Redesigning a minibinder against a Paenibacillus condensation domain-containing protein

The target is a condensation domain-containing protein from Paenibacillus.

Target sequence: MDCMEMILIDFNKNNLDRFIKNDLNIQAKRIKSSHFYENHSESDIEFQQIESFEKILSPKGSGNLLLSELSLGHTLNDVMIVFSFDEEFGDIVINFPEEELFSGENSETTLKAQKLIEYILDIKKKYAIEKVRIGYEPAMDDDTCLVEINKETMDTNSIVAKLLG

Starting binder sequence: MSKIYAATLEIDGDTVIVIADPAERTAKISGPRPYTVVEAEFINGYPNAVIFKDADGKVHQATRREFKRIQ

Computed backbone of the complex, before any changes:
């Protein structure tokens, strides 16, 4: 199964708790699995036990969770979110099966992509994220990246056109 | 041909390189002192975390963000 990824690059760790709690709004019943390494205890901690993601991922660290569904302008199934942070900044990877976008008729695919891209652009603006990459996993690789949204404001339709090719 | 990734870390003034092979689900550490891989986690064909120890038993970590494709 091929998966797509959206990568929020150089996300400011100071905003991480707000983003997770207010924008993602993850419900415990939707969590299939989670893995966060807690530095001070040198052990794993589950998503539901974490009061501050900024603290758990400090001074550096990574964590991940697998969700049955997540709403990002449009509801996606089988979403994996990976957090990987240094002292100040990190990357947030949102990974999902390509069928969540590329199933159904062309008009349905276009509408899903528009809603997803509008959501991502709003998040990019809200958190002053300089770069977002979207492509097939792993979208950090140049050969599988389909679109890179940088500092310049790109409109939704041009991004969707690049994504849908 | 499998993809290979490397993370470059500075540990106590030394350059340490972590080589990760997602296809084999292995990692190895290259540096001036010996290191032992404790755990190598791979998610969706990408190295997510490599936890390793130095000779003094101190734990170090290479995170997903630190890896770059080299092959």
């Amino acid at each position: 199964m091929d998966c797509m990824e959206m990568i929020l690059i150089d996300f400011n760790k100071n905003n991480l708790d707000r983003f997770i709690k207010n924008d993602l709004n993850i419900q415990a019943k939707r969590i299939k699995s989670s893995h966060f390494y807690e530095n001070h205890s040198e052990s794993d901690i589950e998503f539901q036990q974490i009061e501050s993601f900024e603290k758990i991922l400090s001074p550096k660290g990574s964590g991940n969770l697998l969700l049955s569904e997540l709403s990002l302008g449009h509801t996606l199934n089988d979403v994996m979110i990976v957090f990987s942070f240094d002292e100040e900044f990190g990357d947030i990877v949102i990974n999902f099966p390509e069928e969540e976008l590329f199933s159904g008729e062309n008009s349905e695919t276009t509408l899903k992509a528009q809603k997803l891209i509008e959501y991502i652009l709003d998040i990019k603006k809200k958190y002053a994220i300089e770069k977002v990459r979207i492509g097939y996993e792993p979208a950090m690789d140049d050969d599988t990246c389909l679109v890179e949204i940088n500092k310049e404001t790109m409109d939704t339709n041009s991004i969707v056109a690049k994504l849908l090719g | 041909m499998s993809k290979i990734y490397a993370a470059t870390l500075e540990i106590d003034g030394d350059t340490v390189i972590v080589i990760a092979d997602p296809a084999e689900r292995t990692a190895k550490i290259s540096g001036p002192r010996p290191y032992t891989v404790v755990e190598a986690e791979f998610i969706n064909g990408y190295p997510n975390a490599v936890i390793f120890k130095d000779a003094d038993g101190k734990v170090h970590q290479a995170t997903r963000r630190e890896f770059k494709r080299i092959q």

All structures and changes in binding described here come from computation, not from experiment.

Step 1. The first swap is Q61M, in the binder's sixth strand, where the glutamine makes a backbone hydrogen bond to target K60. With Q61M applied, predicted binding is enhanced. The methionine keeps that bond and lies against target Y37 and G61. Elsewhere, binder N48 gains a hydrogen bond to target S62, while binder T63 loses touch with target G61. A flexible, nonpolar side chain probably suits the tyrosine ring better than an amide does. This design becomes the incumbent, the one that subsequent swaps build on and are compared with.

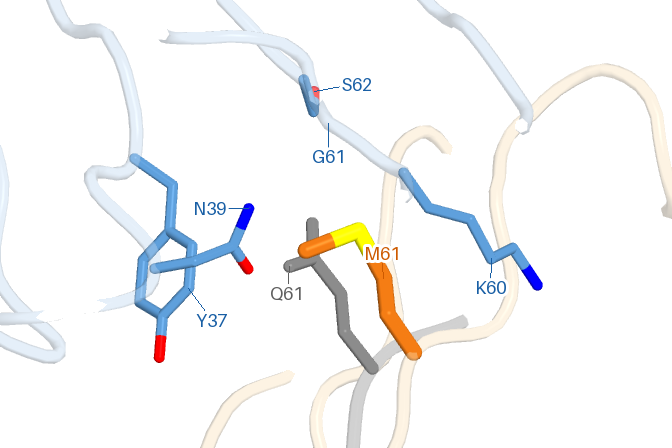
Q61M near target Y37, K60, G61 and S62, with the old side chain in gray, the new one in orange and target residues in blue. Each close-up shows one of several predicted models, with close polar atoms joined by dashes; the text goes by what most predictions agree on, which may be fewer bonds.

Step 2. R65Q changes a binder loop arginine that forms salt bridges with target D10, D86 and D91 and rests against F89 and G90. The computed effect is neutral for binding. The glutamine gives up the salt bridges, but hydrogen-bonds to target S84 and touches F85. These contacts may make up for the lost charge, even in so acidic a patch. The incumbent stays.

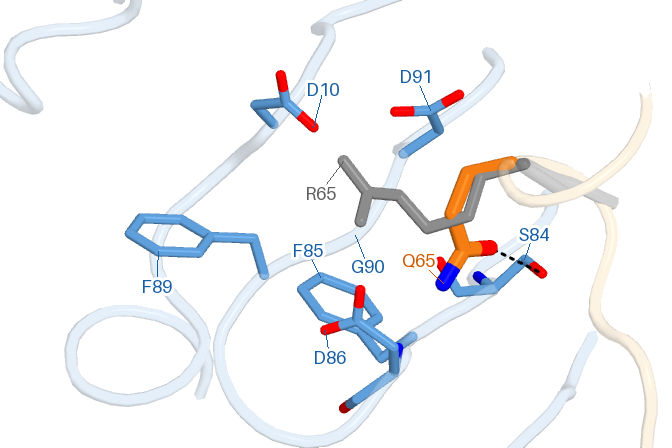
R65Q among target D10, S84, F85, D86 and D91.

Step 3. T63I falls in the sixth strand, where the binder's threonine leans on target K60. Grafting it onto the incumbent improves the predicted grip on the target. The isoleucine still meets K60 and also reaches target F85, although binder R65 no longer rests against target D86. Trading a hydroxyl for more hydrocarbon plausibly suits a spot between a phenyl ring and the nonpolar stem of a lysine. T63I joins Q61M in the incumbent.

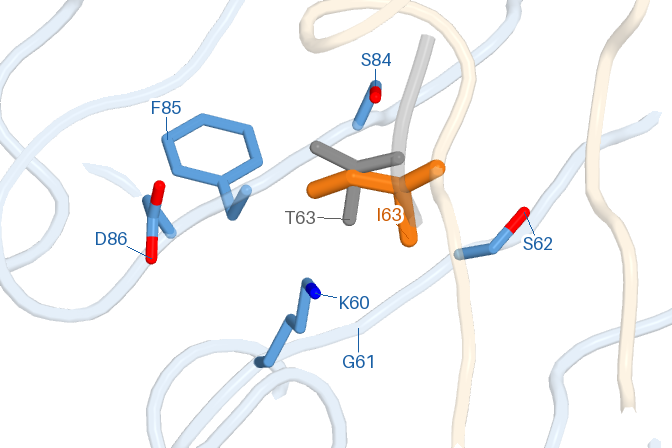
T63I with target K60, G61, S84 and F85.

Step 4. E66K reverses the charge of a binder loop residue that forms a salt bridge with target K60. For this swap, predicted binding is lower. The lysine pairs with target D86 instead, and binder I63 loses its contact with K60. Salt bridges are not necessarily interchangeable: the glutamate may help hold K60 against the binder, whereas a lysine would tend to repel it. The incumbent keeps E66.

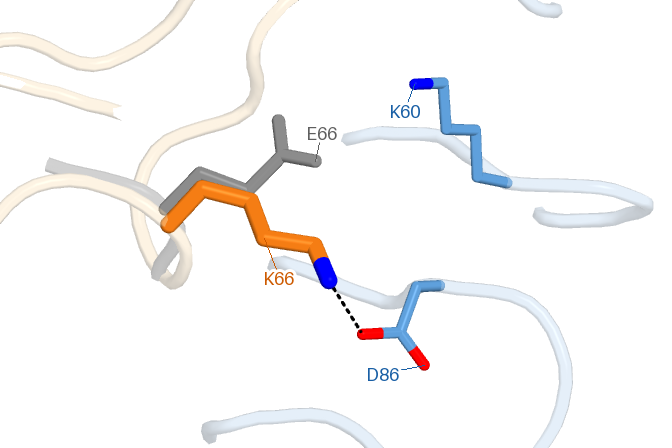
E66K beside target K60 and D86.

Step 5. A62L enlarges a residue in the binder's sixth strand that only grazes target K60. According to the prediction, it makes the binder no better or worse at holding the target. The leucine also just brushes K60, and binder R65 loses some contact with target S84 and F85. Neighboring side chains in a strand point opposite ways, so this one probably faces away from the surface that binder M61 and I63 cover. The swap is set aside.

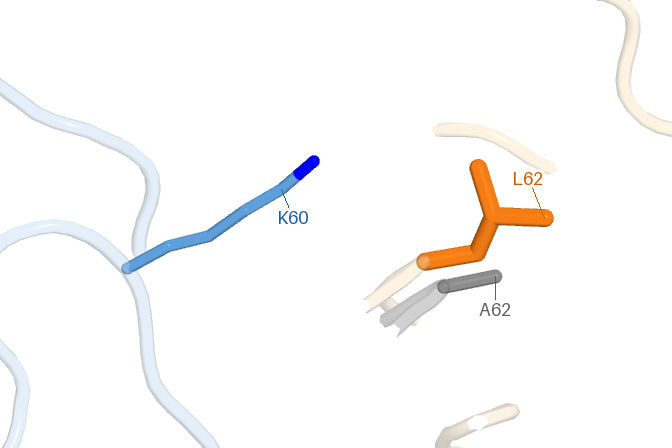
A62L near target K60.

Step 6. R65Q returns, now on a binder that carries I63. In this incumbent, the arginine forms salt bridges with target D10 and D91, makes a backbone hydrogen bond to S84, and touches F85 and G90. With the swap applied, binding is expected to be maintained. The glutamine hydrogen-bonds to target S84, including its backbone, and lies against D91, while binder R69 loses its salt bridge to target D141. A long, neutral hydrogen-bonding group again seems an adequate substitute. R65 stays.

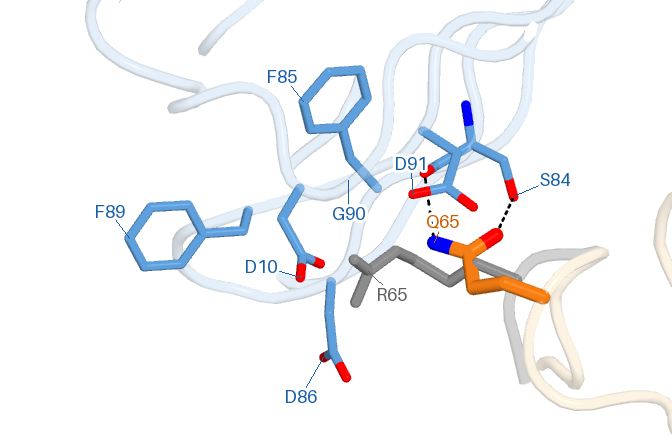
R65Q in the I63 background, with target D10, S84, D86 and D91.

Step 7. R65K puts a different positive group in place of the arginine that pairs with target D10 and D91. The modelled effect on binding is neutral. The lysine forms salt bridges with target D10 and D86, keeps the backbone bond to S84, and lies along S84 and D91. Its length and charge probably let it do much the same job as arginine. The incumbent is unchanged.

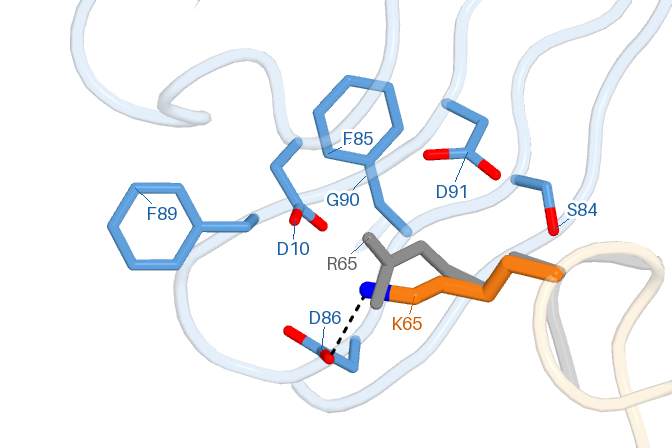
R65K with target D10, S84, D86 and D91.

Step 8. R65V places a short, branched, nonpolar side chain where the binder's arginine meets target D10, S84 and D91. Grafting it onto the incumbent greatly loosens the predicted grip. The calculation finds no reliable placement for the binder, so no new contacts can be read from it. Valine can neither pair with the aspartates nor offer them a side-chain hydrogen bond, which is a likely cause. The swap is dropped.

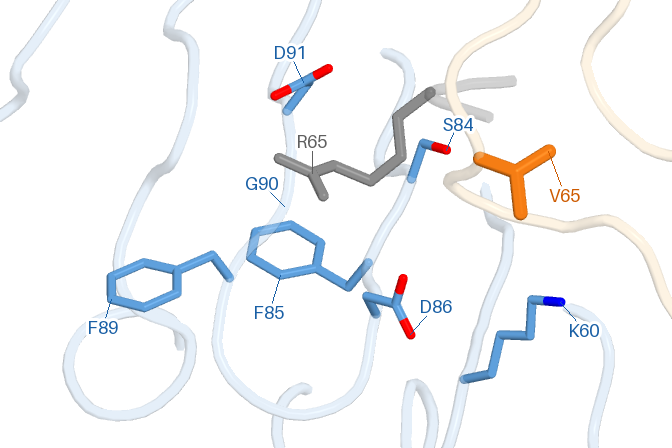
R65V overlaid on the incumbent's pose, near target S84, F85, D86 and D91.

Step 9. I63F introduces an aromatic ring where the binder's isoleucine touches target K60 and F85. For I63F, computed binding is lower. The phenylalanine meets target G61, S84 and F85, and the binder shifts position. Binder R64 now pairs with target E137, binder R65 touches target M140, and binder M61 rests against target K60 but loses its backbone bond to it. Binder K3 and Y5 both let go of target D141. The ring seems too bulky to fit without disturbing the wider interface, so I63 stays.

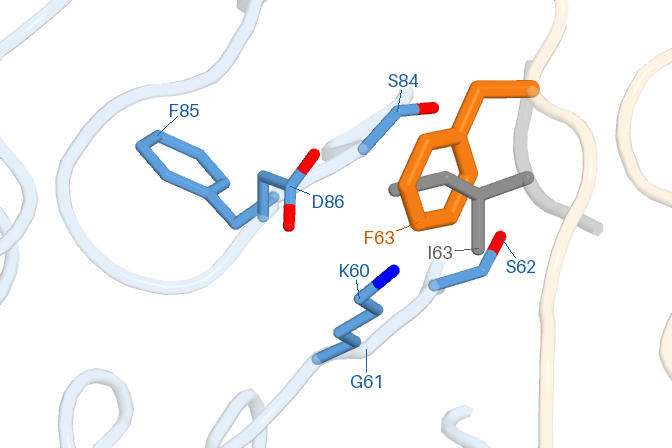
I63F with target K60, G61, S84 and F85.

Step 10. R65L substitutes leucine for the binder arginine that links target D10, S84 and D91. According to the prediction, this makes the binder much worse at holding the target. The binder moves, and the leucine finds no lasting partner. As leucine is longer than valine and fares very poorly too, the shared problem is probably the lack of a polar tip for this acidic patch. The incumbent stands.

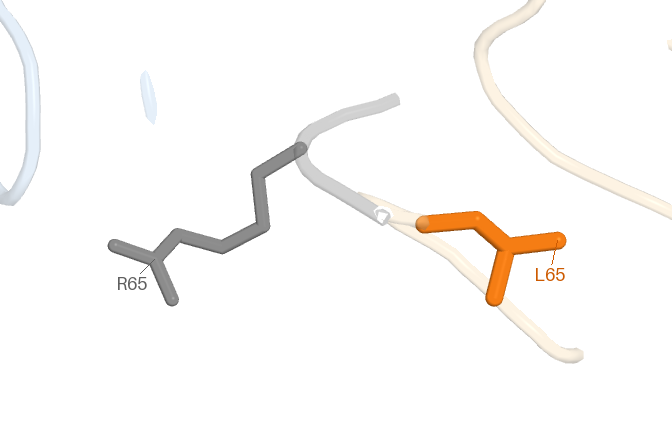
R65L with the earlier binder overlaid on the new pose, and no target residue near enough to draw.

Step 11. E41D shortens a glutamate in the binder's fourth strand that hydrogen-bonds to target N64. With E41D applied, predicted binding is maintained. The aspartate makes no consistent contact with the target, while binder R64 comes to touch target V93. The lost hydrogen bond may be worth little, as is common where water can take its place. The swap is not kept.

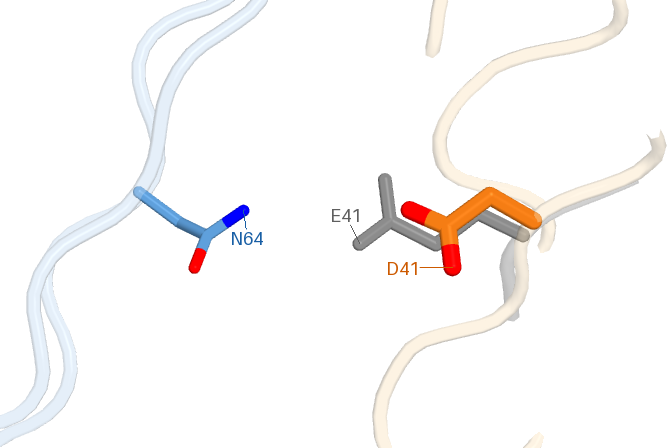
E41D near target N64.

Step 12. A49Y adds a large side chain to the binder's fifth strand, where alanine only skims target S62. Its computed effect is neutral for binding. The tyrosine hydrogen-bonds to target H35 and lies against both H35 and S62, and binder R64 again touches target V93. There appears to be room here, but the contacts do not explain why filling it brings no clear gain. The incumbent retains A49.

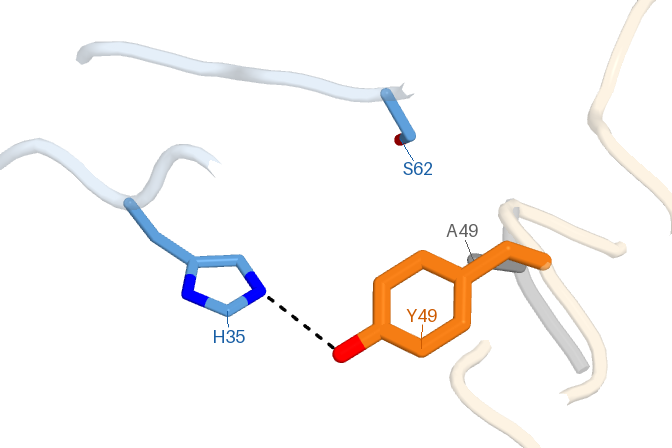
A49Y beside target H35 and S62.

Step 13. R64A trims a binder loop arginine whose steady contact in the incumbent is a backbone hydrogen bond to target S84. Grafting this swap onto the incumbent loosens its predicted grip. The alanine preserves that bond, so the contacts alone do not account for the decline. The arginine pairs with target E5 in the starting design and touches V93 in some variants, so it may contribute through intermittent contacts or general attraction to an acidic surface. R64 stays.

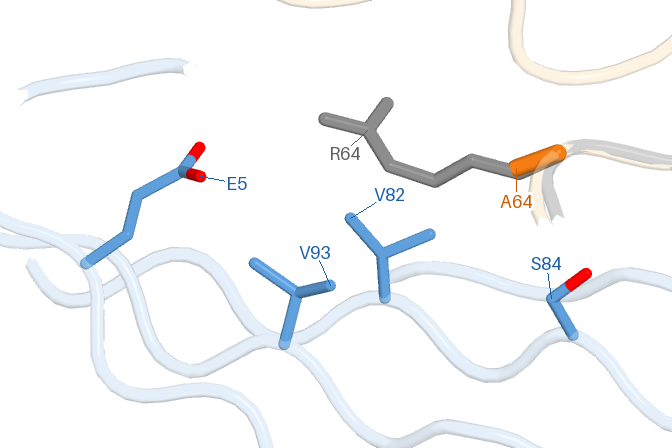
R64A with target E5, V82, S84 and V93.

Step 14. M61R replaces the binder methionine that lies against target Y37 and bonds through its backbone to K60. For M61R, modelled binding is steady. The arginine preserves both interactions, though binder I51 loses contact with Y37. Like methionine, arginine is long and flexible and can lie along an aromatic ring, which may be what the original glutamine does less well. The incumbent keeps M61.

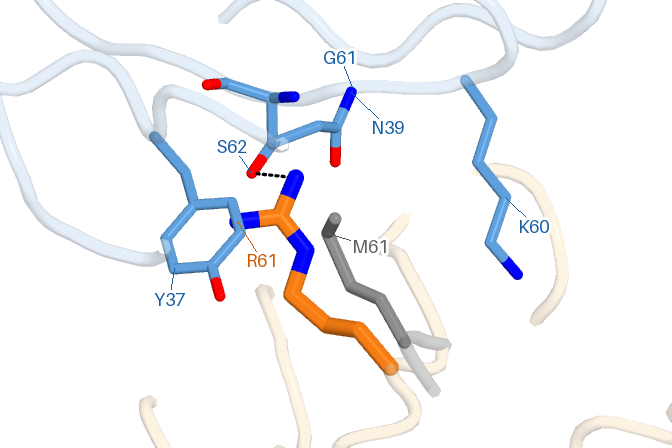
M61R near target Y37, K60, G61 and S62.

Step 15. R65H puts a compact polar ring in place of the binder arginine paired with target D10 and D91. According to the prediction, the binder becomes worse at holding the target. The histidine keeps the backbone bond to target S84 and hydrogen-bonds to D86 and D91, but does not reach D10. Elsewhere, binder I63 touches target G61 and binder R64 touches target V93. Polarity may explain why the loss is milder than with valine or leucine, while the stiff ring probably adapts less well than arginine, lysine or glutamine. The swap is dropped.

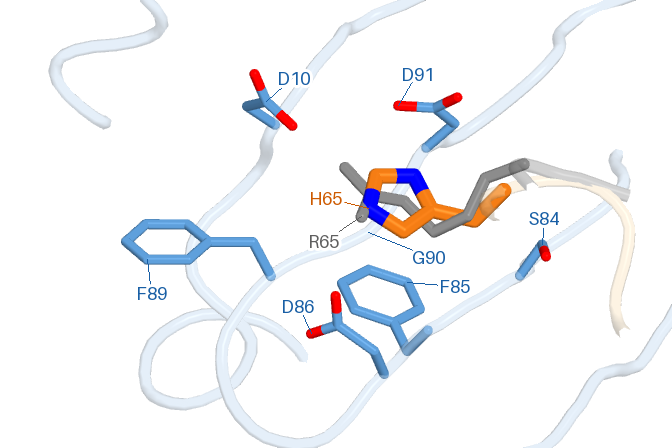
R65H among target D10, S84, D86, G90 and D91.

Step 16. Y46K changes a tyrosine in the binder's fifth strand that sits against P138, in a target loop. With Y46K applied, predicted binding is sharply reduced. The lysine makes only glancing contact with target P138 and M140, and a new contact between binder I63 and target G61 does not make up for it. Aromatic rings stack well against proline, and a slender, charged side chain probably cannot replace that broad face. Y46 stays.

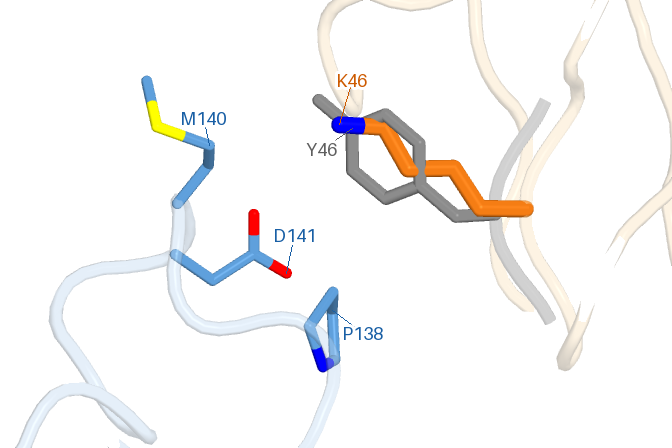
Y46K with target P138, M140 and D141.

Step 17. A49R returns to the binder's fifth-strand alanine, which has only faint contact with target S62. The computed effect is favorable for binding. The arginine lies along target Y37 and S62 and forms a salt bridge with D44. Binder E41 gains a hydrogen bond to target H35 and binder M61 reaches target S62, while binder R65 loses touch with target F85. Since tyrosine brings no clear gain here, the benefit likely comes from reach and positive charge more than from bulk. A49R enters the incumbent.

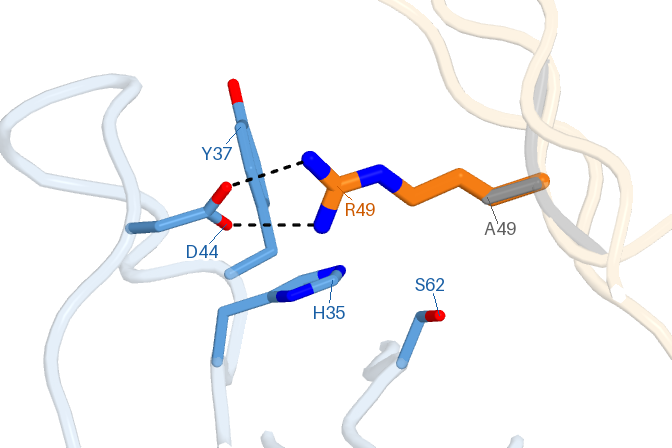
A49R with target H35, Y37, D44 and S62.

Step 18. V59A shrinks a residue in the binder's sixth strand that rests against target E42. Grafting it onto the incumbent leaves the predicted grip essentially unchanged. The alanine still touches E42, binder K53 gains a salt bridge to that same residue, and binder I43 meets target M80. Valine's extra methyl groups may matter little beside a glutamate, or the new contacts may offset their loss. The incumbent stands.

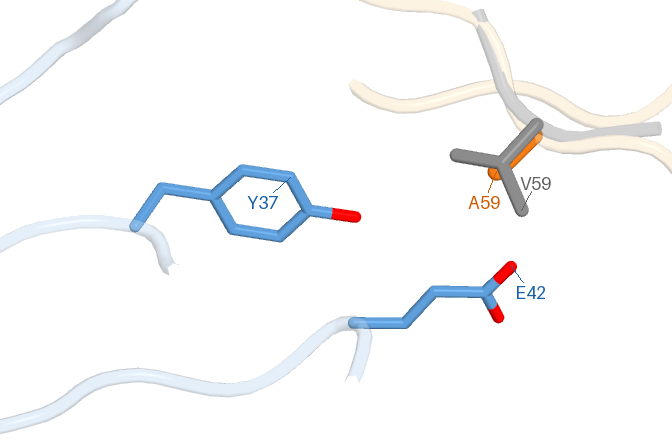
V59A near target Y37 and E42.

The best design overall is the incumbent from step 17, which carries A49R, Q61M and T63I. It is predicted to bind far better than the starting design, and its interface is modelled with confidence.

Final binder sequence: MSKIYAATLEIDGDTVIVIADPAERTAKISGPRPYTVVEAEFINGYPNRVIFKDADGKVHMAIRREFKRIQ

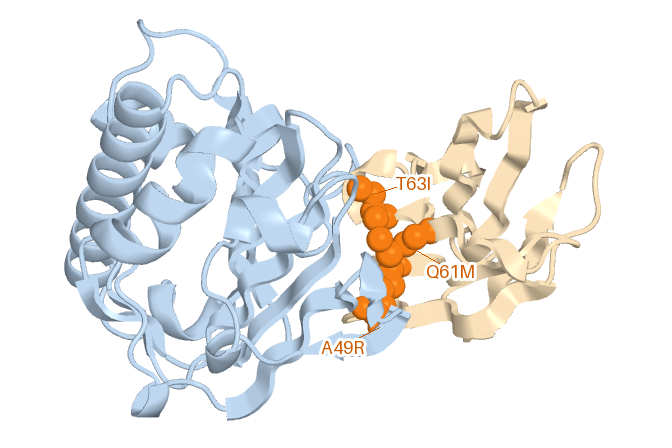
The final complex, with the target in pale blue, the binder in pale orange and the side chains that differ from the start as orange spheres.

Against this target, the predictions favor a binder that covers the surface around target Y37, K60 and F85 with well-fitted side chains. Binder position 61 does well with methionine or arginine lying along Y37. Position 63 prefers isoleucine to the polar threonine or the bulky phenylalanine. Position 49 benefits from an arginine that runs past target Y37 to D44, and position 46 is best left as a tyrosine against target P138.

In the binder's loop, the predictions favor a long, flexible, polar side chain at position 65, facing target D10, S84, D86 and D91: arginine, lysine and glutamine all serve. They also favor keeping arginine at 64 and glutamate at 66, the latter paired with target K60. Binder K3, Y5 and R69 engage target D141 in the final model, with R69 also reaching D143, but no swap tests their importance. Positions 41, 59 and 62 tolerate the changes tried without gaining from them.

The largest predicted losses come from valine or leucine at binder position 65 and lysine at 46. Histidine at 65, phenylalanine at 63, alanine at 64 and lysine at 66 are also best avoided.